Target, a DUF6869 domain-containing protein from Caulobacteraceae: MQTHHAHSNEEISRSWIAHYVRMGRPSSAAEIKAHDDDPDWWAVRTLMELDRQDPARALDITFLIAKGSDDAWVVENLGAGPLEDLIDGDPTLLDAIALETASNPRLKEALQSVWQGEMSDDTWARLRRIAGS

Starting nanobody: QVQLQESGGGLVQAGGSLRLSCAASGITFRFYYMAWYRQTPGKQRERIAIIKISGRTKYVDSVKGRFTISRDDAKNTMYLQMNSLIPEDTAVYYCNLLPFSGIGIVGFWGRGTQVTVSS

Folding the sequences together gives this model.
């Protein structure tokens, strides 16, 4: 088991942002890059592991990511990736997310990228109200 | 160059089952979220199932409980097991890679595989 104590929340958030900025939005198959060749891939892997092992810490890191970047690709990946995973795992996290969006507009924007799929209609309706749609 | 190939479609009676496969070359599935989409003529492609790097799966309500997405990382292959098929499942089925969950990559689609469910 990899120890998560080797990196601070701030280090993880900065490297997670750097990864998605560097990868960029692909517009064709030719632009698709290998994620695991990127020097910051470790941060993406770490946040995925924290989602399962320490959801409260993972959520704090998502707040830092949203405060640390205005890049649309970063914000979309934040919403469709770790935020969706956290909400699917424990919908009560929407309580903390709602509070944070008051001072974190990129977090509110990231929620626009969440896919309902099988998410309950009650949870989805609440998420949509927090995201302002 | 990354290429995706869907297979396993065909004609099946309502209530029957099919298993679709998605093989990729030029990329390792393990590091990507992967999804199945379907499309009927004149409509936009609809995402119906996703499997994440973590192994978590997610579905639209219309297929949950009937369809199962899975992957075999050793074979670099993704599957869609479709049970209890109904005529409304008739469509061309596509797989795609997601750099993150939720959004397929425009301009990067396989040929698809036709599923036709007869009454």
């Amino acid at each position: 088991m990899q120890t998560h104590h080797a990196h601070s929340n701030e280090e993880i958030s900065r490297s997670w942002i750097a990864h998605y900025v560097r990868m960029g939005r692909p517009s064709s198959a030719a632009e698709i890059k290998a994620h695991d060749d990127d020097p910051d891939w470790w941060a993406v892997r770490t946040l995925m592991e924290l989602d399962r092992q320490d959801p409260a810490r993972a959520l704090d890191i998502t707040f830092l990511i949203a405060k640390g970047s205005d890049d649309a690709w970063v914000v979309e990946n934040l919403g469709a990736g770790p935020l969706e995973d956290l909400i699917d795992g424990d919908p009560t996290l929407l309580d903390a997310i709602a509070l944070e969006t008051a001072s974190n507009p990129r977090l509110k924007e990231a929620l626009q990228s969440v896919w309902q799929g099988e998410m309950s209609d009650d949870t989805w309706a609440r998420l949509r109200r927090i995201a302002g749609s | 160059q990354v290429q995706l190939q869907e297979s396993g479609g065909g004609l099946v009676q309502a209530g029957g089952s099919l298993r679709l496969s998605c093989a990729a070359s030029g990329i390792t599935f393990r590091f990507y979220y992967m999804a199945w989409y379907r499309q009927t003529p004149g409509k936009q492609r609809e995402r119906i199932a996703i499997i994440k790097i973590s192994g978590r799966t997610k579905y639209v309500d219309s297929v949950k409980g009937r369809f199962t997405i899975s992957r075999d990382d050793a074979k670099n292959t993704m599957y869609l097991q479709m049970n209890s098929l109904i005529p409304e499942d008739t469509a061309v089925y596509y797989c795609n890679l997601l750099p993150f969950s939720g959004i397929g990559i425009v301009g990067f689609w396989g040929r698809g595989t036709q599923v036709t469910v007869s009454s």

The site is largely helical, with an exposed Trp41 and Met48 and an acidic stretch at Glu84, Asp85 and Asp88. Target loops supply Pro26 and Ile32 in one region, and Trp115 and Glu118 in another. Residues are numbered sequentially along each chain, not by an antibody scheme. All structures and outcomes here are predictions, and no binding has been measured.

## Mutant 1: F31D and I105W

With F31D in CDR1 and I105W in CDR3, computed binding drops sharply from the start. Binder Phe31 originally rests against the target's Asp36 and Trp41, and binder Ile105 against its Pro26. The mutant has no reliable pose. Replacing a ring with a negative charge beside an aspartate plausibly hurts, but the bulky tryptophan could also be responsible.

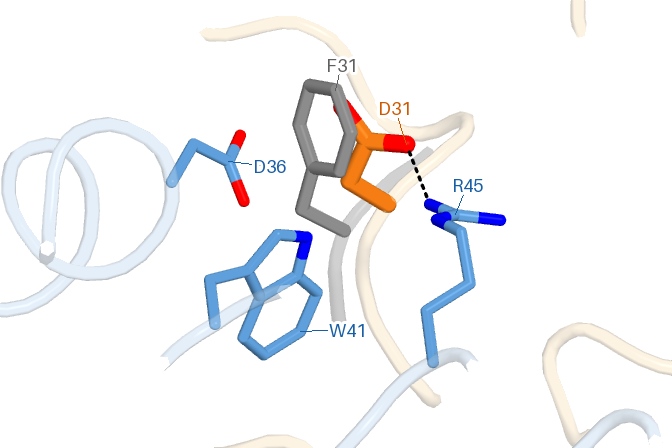
F31D near target Asp36, Trp41 and Arg45, with the old side chain gray, the new one orange and target residues blue. Here and below, any dashes link polar atoms that lie close in one sampled model; some don't hold up in repeat predictions, and the text doesn't count them.

## Mutant 2: Y32K and S54N

Predicted affinity is higher with Y32K in CDR1 and S54N in CDR2. The tyrosine touches target Ile32 and His35 and hydrogen bonds to the Lys33 backbone. Lysine keeps the Ile32 contact and forms a salt bridge with target Asp36, while binder Asn54 just grazes target Met48. The charge pair may help, though neither substitution is tested alone. Both carry forward.

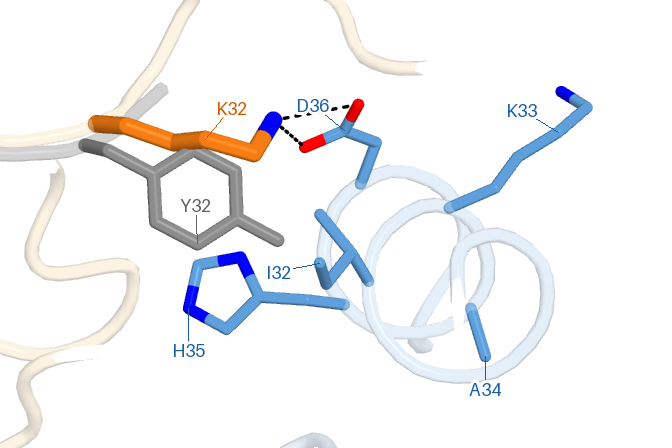
Y32K beside target residues Ile32 through Asp36.

## Mutant 3: S101N

S101N in CDR3 is expected to hurt considerably, compared with the best design so far. Serine hydrogen bonds to target Asn77 and sits against Ala80, whereas asparagine keeps only the Ala80 contact. Binder Lys58 also loses its hydrogen bond to the target's Trp115 backbone, suggesting that a poor local fit disturbs distant contacts.

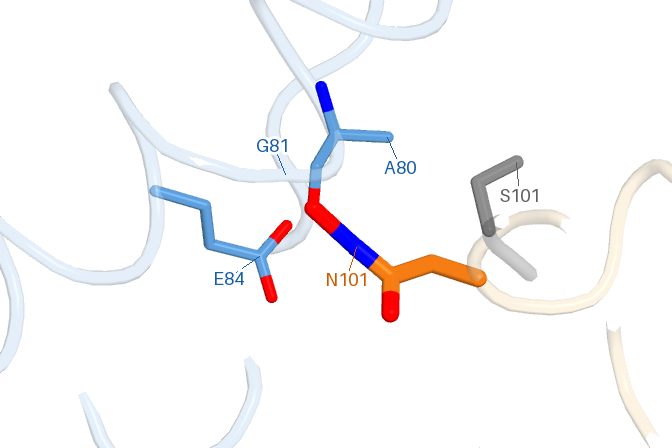
S101N near target Ala80, Gly81 and Glu84, with the old binder laid onto the new pose.

## Mutant 4: R30S and F100W

Computed binding goes down when R30S in CDR1 joins F100W in CDR3. Binder Arg30 only brushes target Asp36, and serine makes no lasting contact. At binder position 100, tryptophan keeps phenylalanine's contacts with target Tyr20, Met23, Pro26 and His35, but loses Gly24 and Trp73. The larger ring may fit less well.

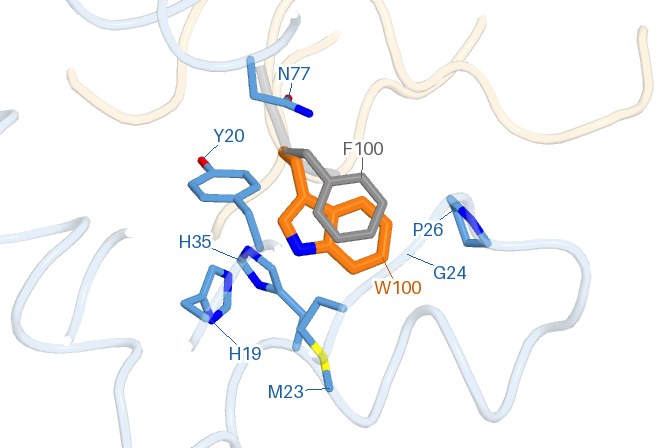
F100W among target residues including Tyr20, Met23, Pro26 and His35.

## Mutant 5: R30S, Y59R and S101D

Together, R30S, Y59R and S101D raise predicted affinity. Binder Ser30 again has no steady partner. In CDR2, Arg59 retains the backbone-to-backbone hydrogen bond with target Glu118 and adds a salt bridge to it. Binder Asp101 leaves target Asn77 to rest on Gly81.

The binder's Lys52 also gains a hydrogen bond to the target's Ala80 backbone, and its Asn54 gains one to Asp85. The credit cannot be divided, and all three substitutions enter the best design so far.

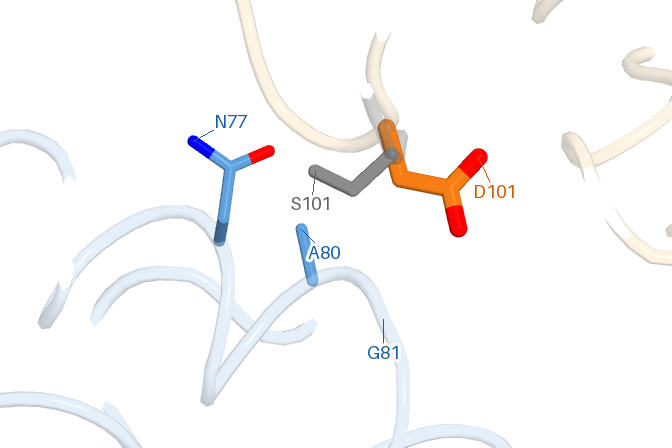
S101D beside target Asn77, Ala80 and Gly81.

## Mutant 6: I53L and K58S

The CDR2 pair I53L and K58S lowers computed binding steeply, and no dependable pose emerges. Binder Ile53 normally touches target Met48. Binder Lys58 forms salt bridges with target Glu84 and Asp88 and hydrogen bonds to the backbone of Trp115 and Gln116. Short, neutral serine cannot span that network, a likely cause, although leucine's different branching may contribute.

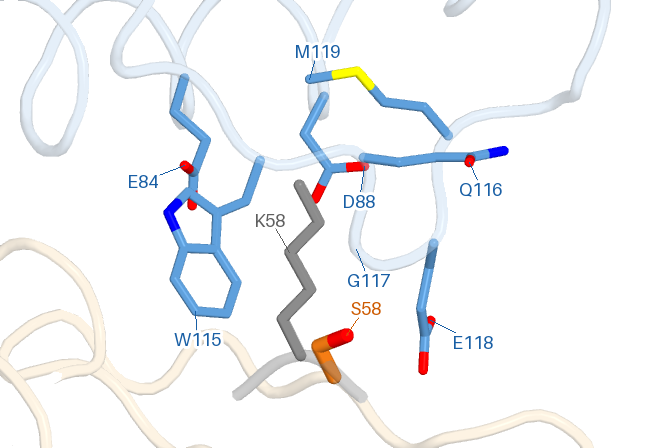
K58S with target Glu84, Asp88 and Trp115 through Met119.

## Mutant 7: R59Y and P99A

Predicted affinity is much lower with R59Y and P99A. Restoring the binder's Tyr59 removes the salt bridge to target Glu118. In CDR3, Pro99 nestles against target Pro26, Ile32 and His35, while alanine reaches only Ile32 and may leave the loop more flexible. Either loss could matter.

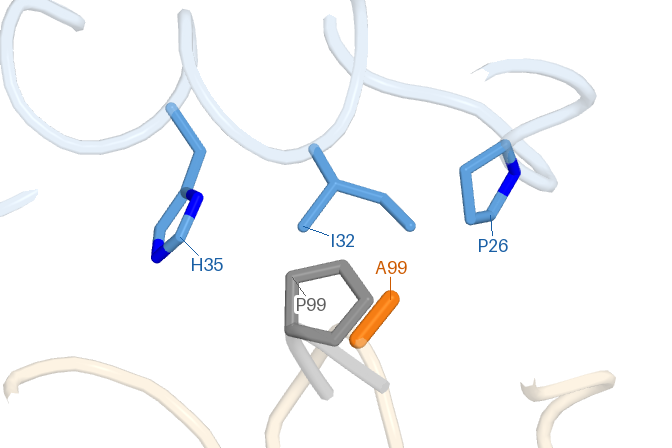
P99A with target Pro26, Ile32 and His35.

## Mutant 8: G26R, R56Q and D101P

This trio, G26R, R56Q and D101P, is expected to hurt. Binder Gly26 skims target Lys33, but arginine finds no stable partner. Binder Gln56 gives up arginine's salt bridge to target Asp51, and binder Pro101 only grazes target Tyr20, Asn77 and Gly81. The binder's Lys52 also loses its bridge to target Glu84, so weaker charge pairing is one plausible explanation.

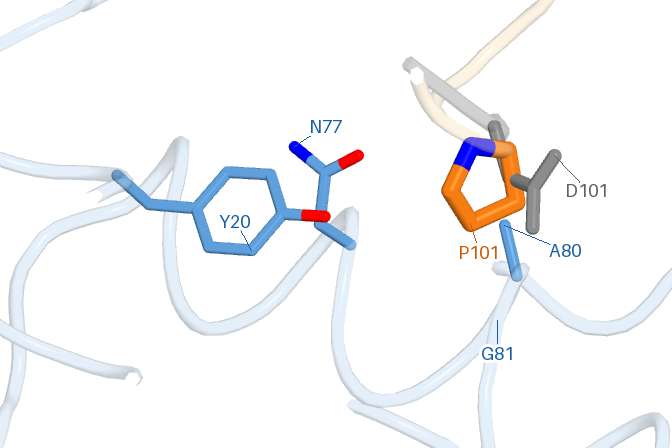
D101P near target Tyr20, Asn77, Ala80 and Gly81.

## Mutant 9: K32R and D101A

K32R with D101A brings computed binding down. Binder Lys32 by now only brushes target Ile32, and arginine restores the salt bridge to Asp36. Binder Ala101 moves from target Gly81 to Asn77 and Ala80. The hydrogen bonds from binder Lys52 and Asn54 to target Ala80 and Asp85 disappear, which may outweigh the recovered bridge.

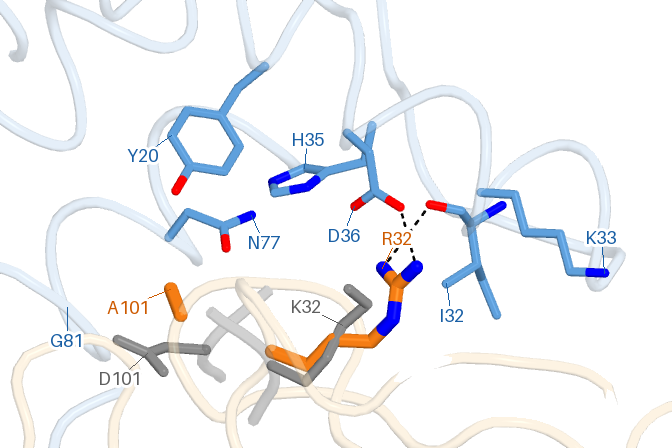
D101A and K32R with target residues including Ile32, Asp36, Asn77 and Gly81.

## Mutant 10: F108W

On its own, F108W in CDR3 is expected to help. Tryptophan keeps phenylalanine's contacts with target Ala29 and Ile32 but drops Ser28. Nearby, binder Val106 settles onto target Pro26, Ser27 and Ser28, while binder Val2, Ile27 and Pro99 give up some packing. The benefit may come from the larger ring reseating the loop. This becomes the best design so far.

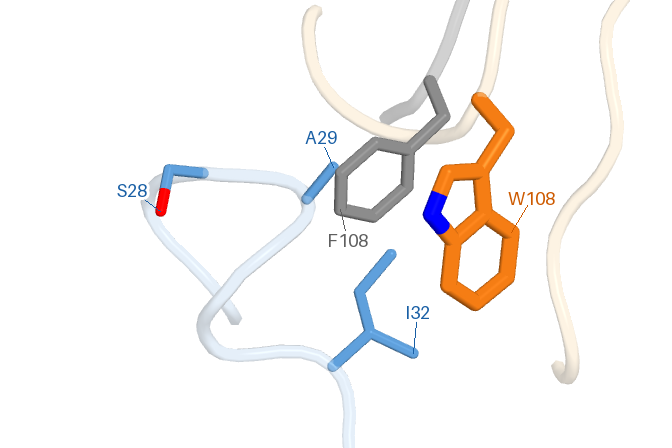
F108W against target Ser28, Ala29 and Ile32.

## Mutant 11: K58R, G107A and W108F

Combining K58R, G107A and W108F makes predicted affinity far lower. The pose shifts, and binder Arg58 bridges to target Glu84 but misses Asp88 and the Trp115 backbone bond. Binder Ala107 meets target Ser28, while binder Phe108 hardly reaches target Ala29. A positive charge alone may not be enough at position 58, though the CDR3 changes cloud that reading.

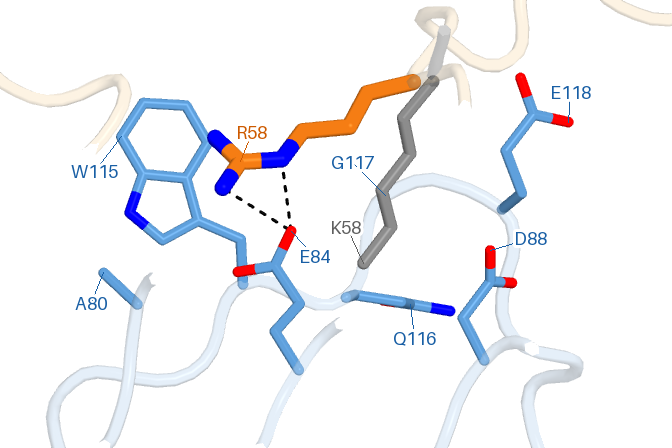
K58R with target residues including Glu84, Asp88, Trp115 and Gly117.

## Mutant 12: F100G

Computed binding falls with F100G. The binder's ring lies against target Pro26, His35 and Trp73, whereas glycine merely brushes Asn77. A new backbone hydrogen bond from binder Asp101 to target Asn77 apparently cannot repay the lost packing.

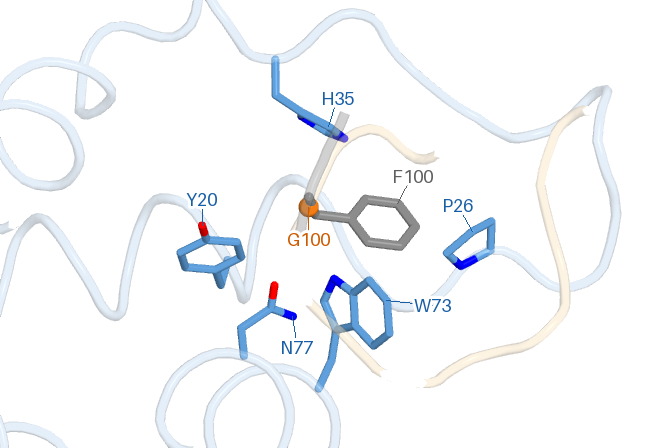
F100G with target Tyr20, Pro26, His35, Trp73 and Asn77.

## Mutant 13: R56D, P99L and V106L

R56D, P99L and V106L are expected to hurt badly as a set. Binder Asp56 pairs with target Arg52 instead of Asp51, removing a like-charge clash. Binder Leu99 trades target Ile32 for Pro26 and Trp73, and binder Leu106 loses most of valine's packing. The pose moves and binder Lys52 lets go of target Glu84, so the new charge pair comes with losses elsewhere.

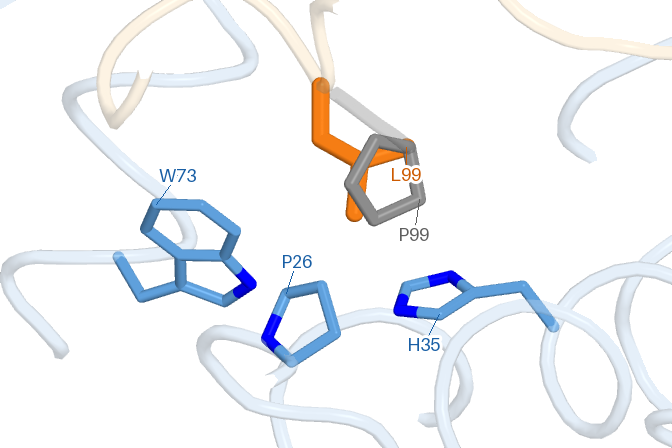
P99L near target Pro26, His35 and Trp73, with the old binder laid onto the new pose.

## Mutant 14: K52Y, K58L and W108L

With K52Y, K58L and W108L, predicted affinity collapses and the pose becomes uncertain. The binder loses both lysines that engage target Glu84, Asp85 and Asp88, along with the ring covering target Ala29 and Ile32. Neutral side chains probably suit the acidic stretch poorly, but no substitution is isolated.

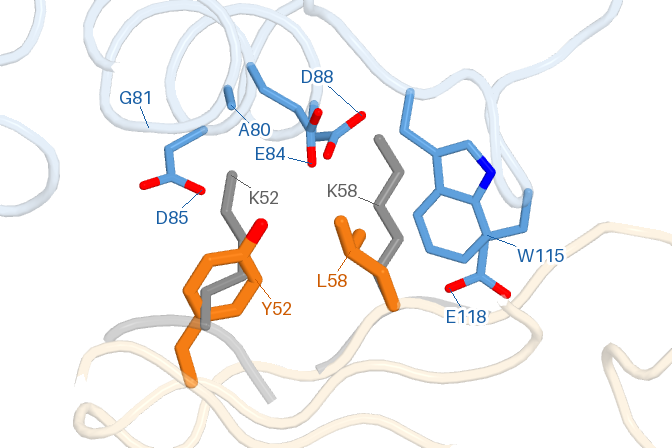
K58L and K52Y near target Glu84, Asp85, Asp88 and Trp115, with the mutant laid onto the earlier design's pose.

## Mutant 15: R56S and R59S

Computed binding goes far down with R56S and R59S. The binder's salt bridges to target Asp51 and Glu118 vanish, although the backbone bond to Glu118 survives. Binder Phe31 also comes away from target Trp41, Arg45 and Met48.

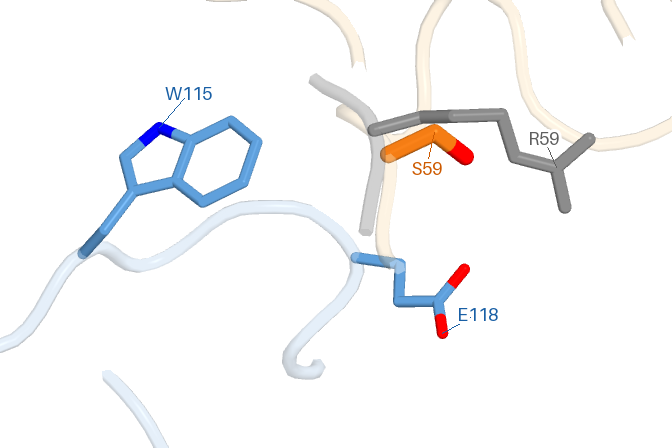
R59S beside target Trp115 and Glu118.

## Mutant 16: R59I

R59I alone gives a much lower predicted affinity. Isoleucine preserves backbone hydrogen bonding to target Glu118 but cannot form the salt bridge. Binder Phe31 again leaves target Trp41, Arg45 and Met48, a distant effect that the local contacts do not explain. Tyrosine, serine and isoleucine at position 59 all accompany large drops, suggesting that arginine's charge matters.

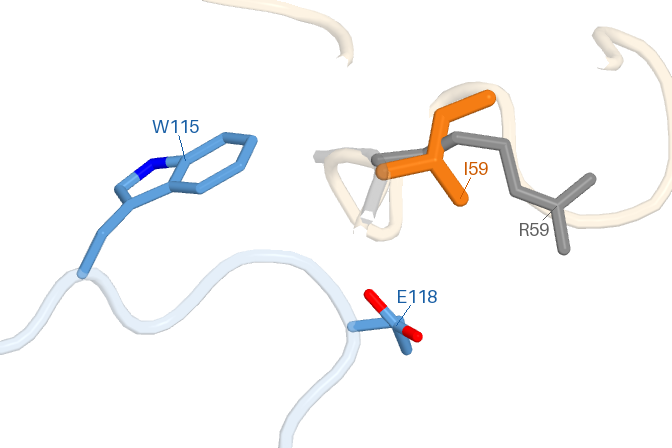
R59I beside target Trp115 and Glu118.

## What the target wants

The best design overall is mutant 10, carrying R30S, Y32K, S54N, Y59R, S101D and F108W. Its modelled interface is confident, and its computed binding is far above the start.

Final sequence: QVQLQESGGGLVQAGGSLRLSCAASGITFSFKYMAWYRQTPGKQRERIAIIKINGRTKRVDSVKGRFTISRDDAKNTMYLQMNSLIPEDTAVYYCNLLPFDGIGIVGWWGRGTQVTVSS

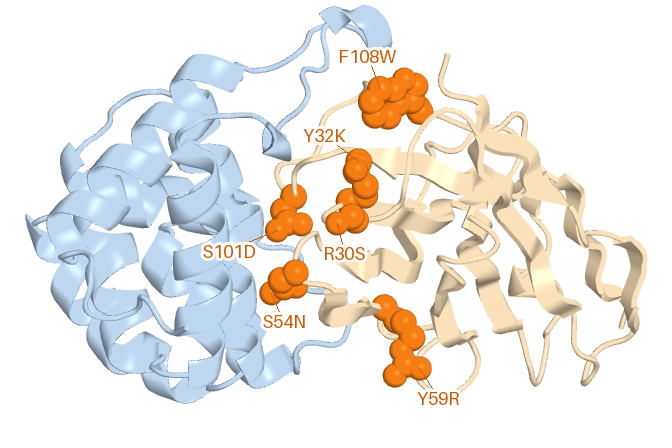
The final complex, with the target pale blue, the binder pale orange and side chains that differ from the start as orange spheres.

The predictions favor positive side chains in CDR2: Lys52 and Lys58 for the target's Glu84, Asp85 and Asp88, Arg59 for its Glu118, and, less certainly, Arg56 for its Asp51. They also favor aromatic rings, with binder Phe31 on target Trp41 and Met48, binder Phe100 on target Pro26, His35 and Trp73, and binder Trp108 on target Ala29 and Ile32. Compact Pro99 and Val106 complete the binder's CDR3 packing.

Single substitutions give the clearest evidence, supporting Arg59, Phe100 and Trp108 and warning against Asn101. The other preferences rest on combined changes. On these predictions, avoid neutralizing the CDR2 charges, stripping away the rings, or gaining one salt bridge at the expense of the surrounding contacts.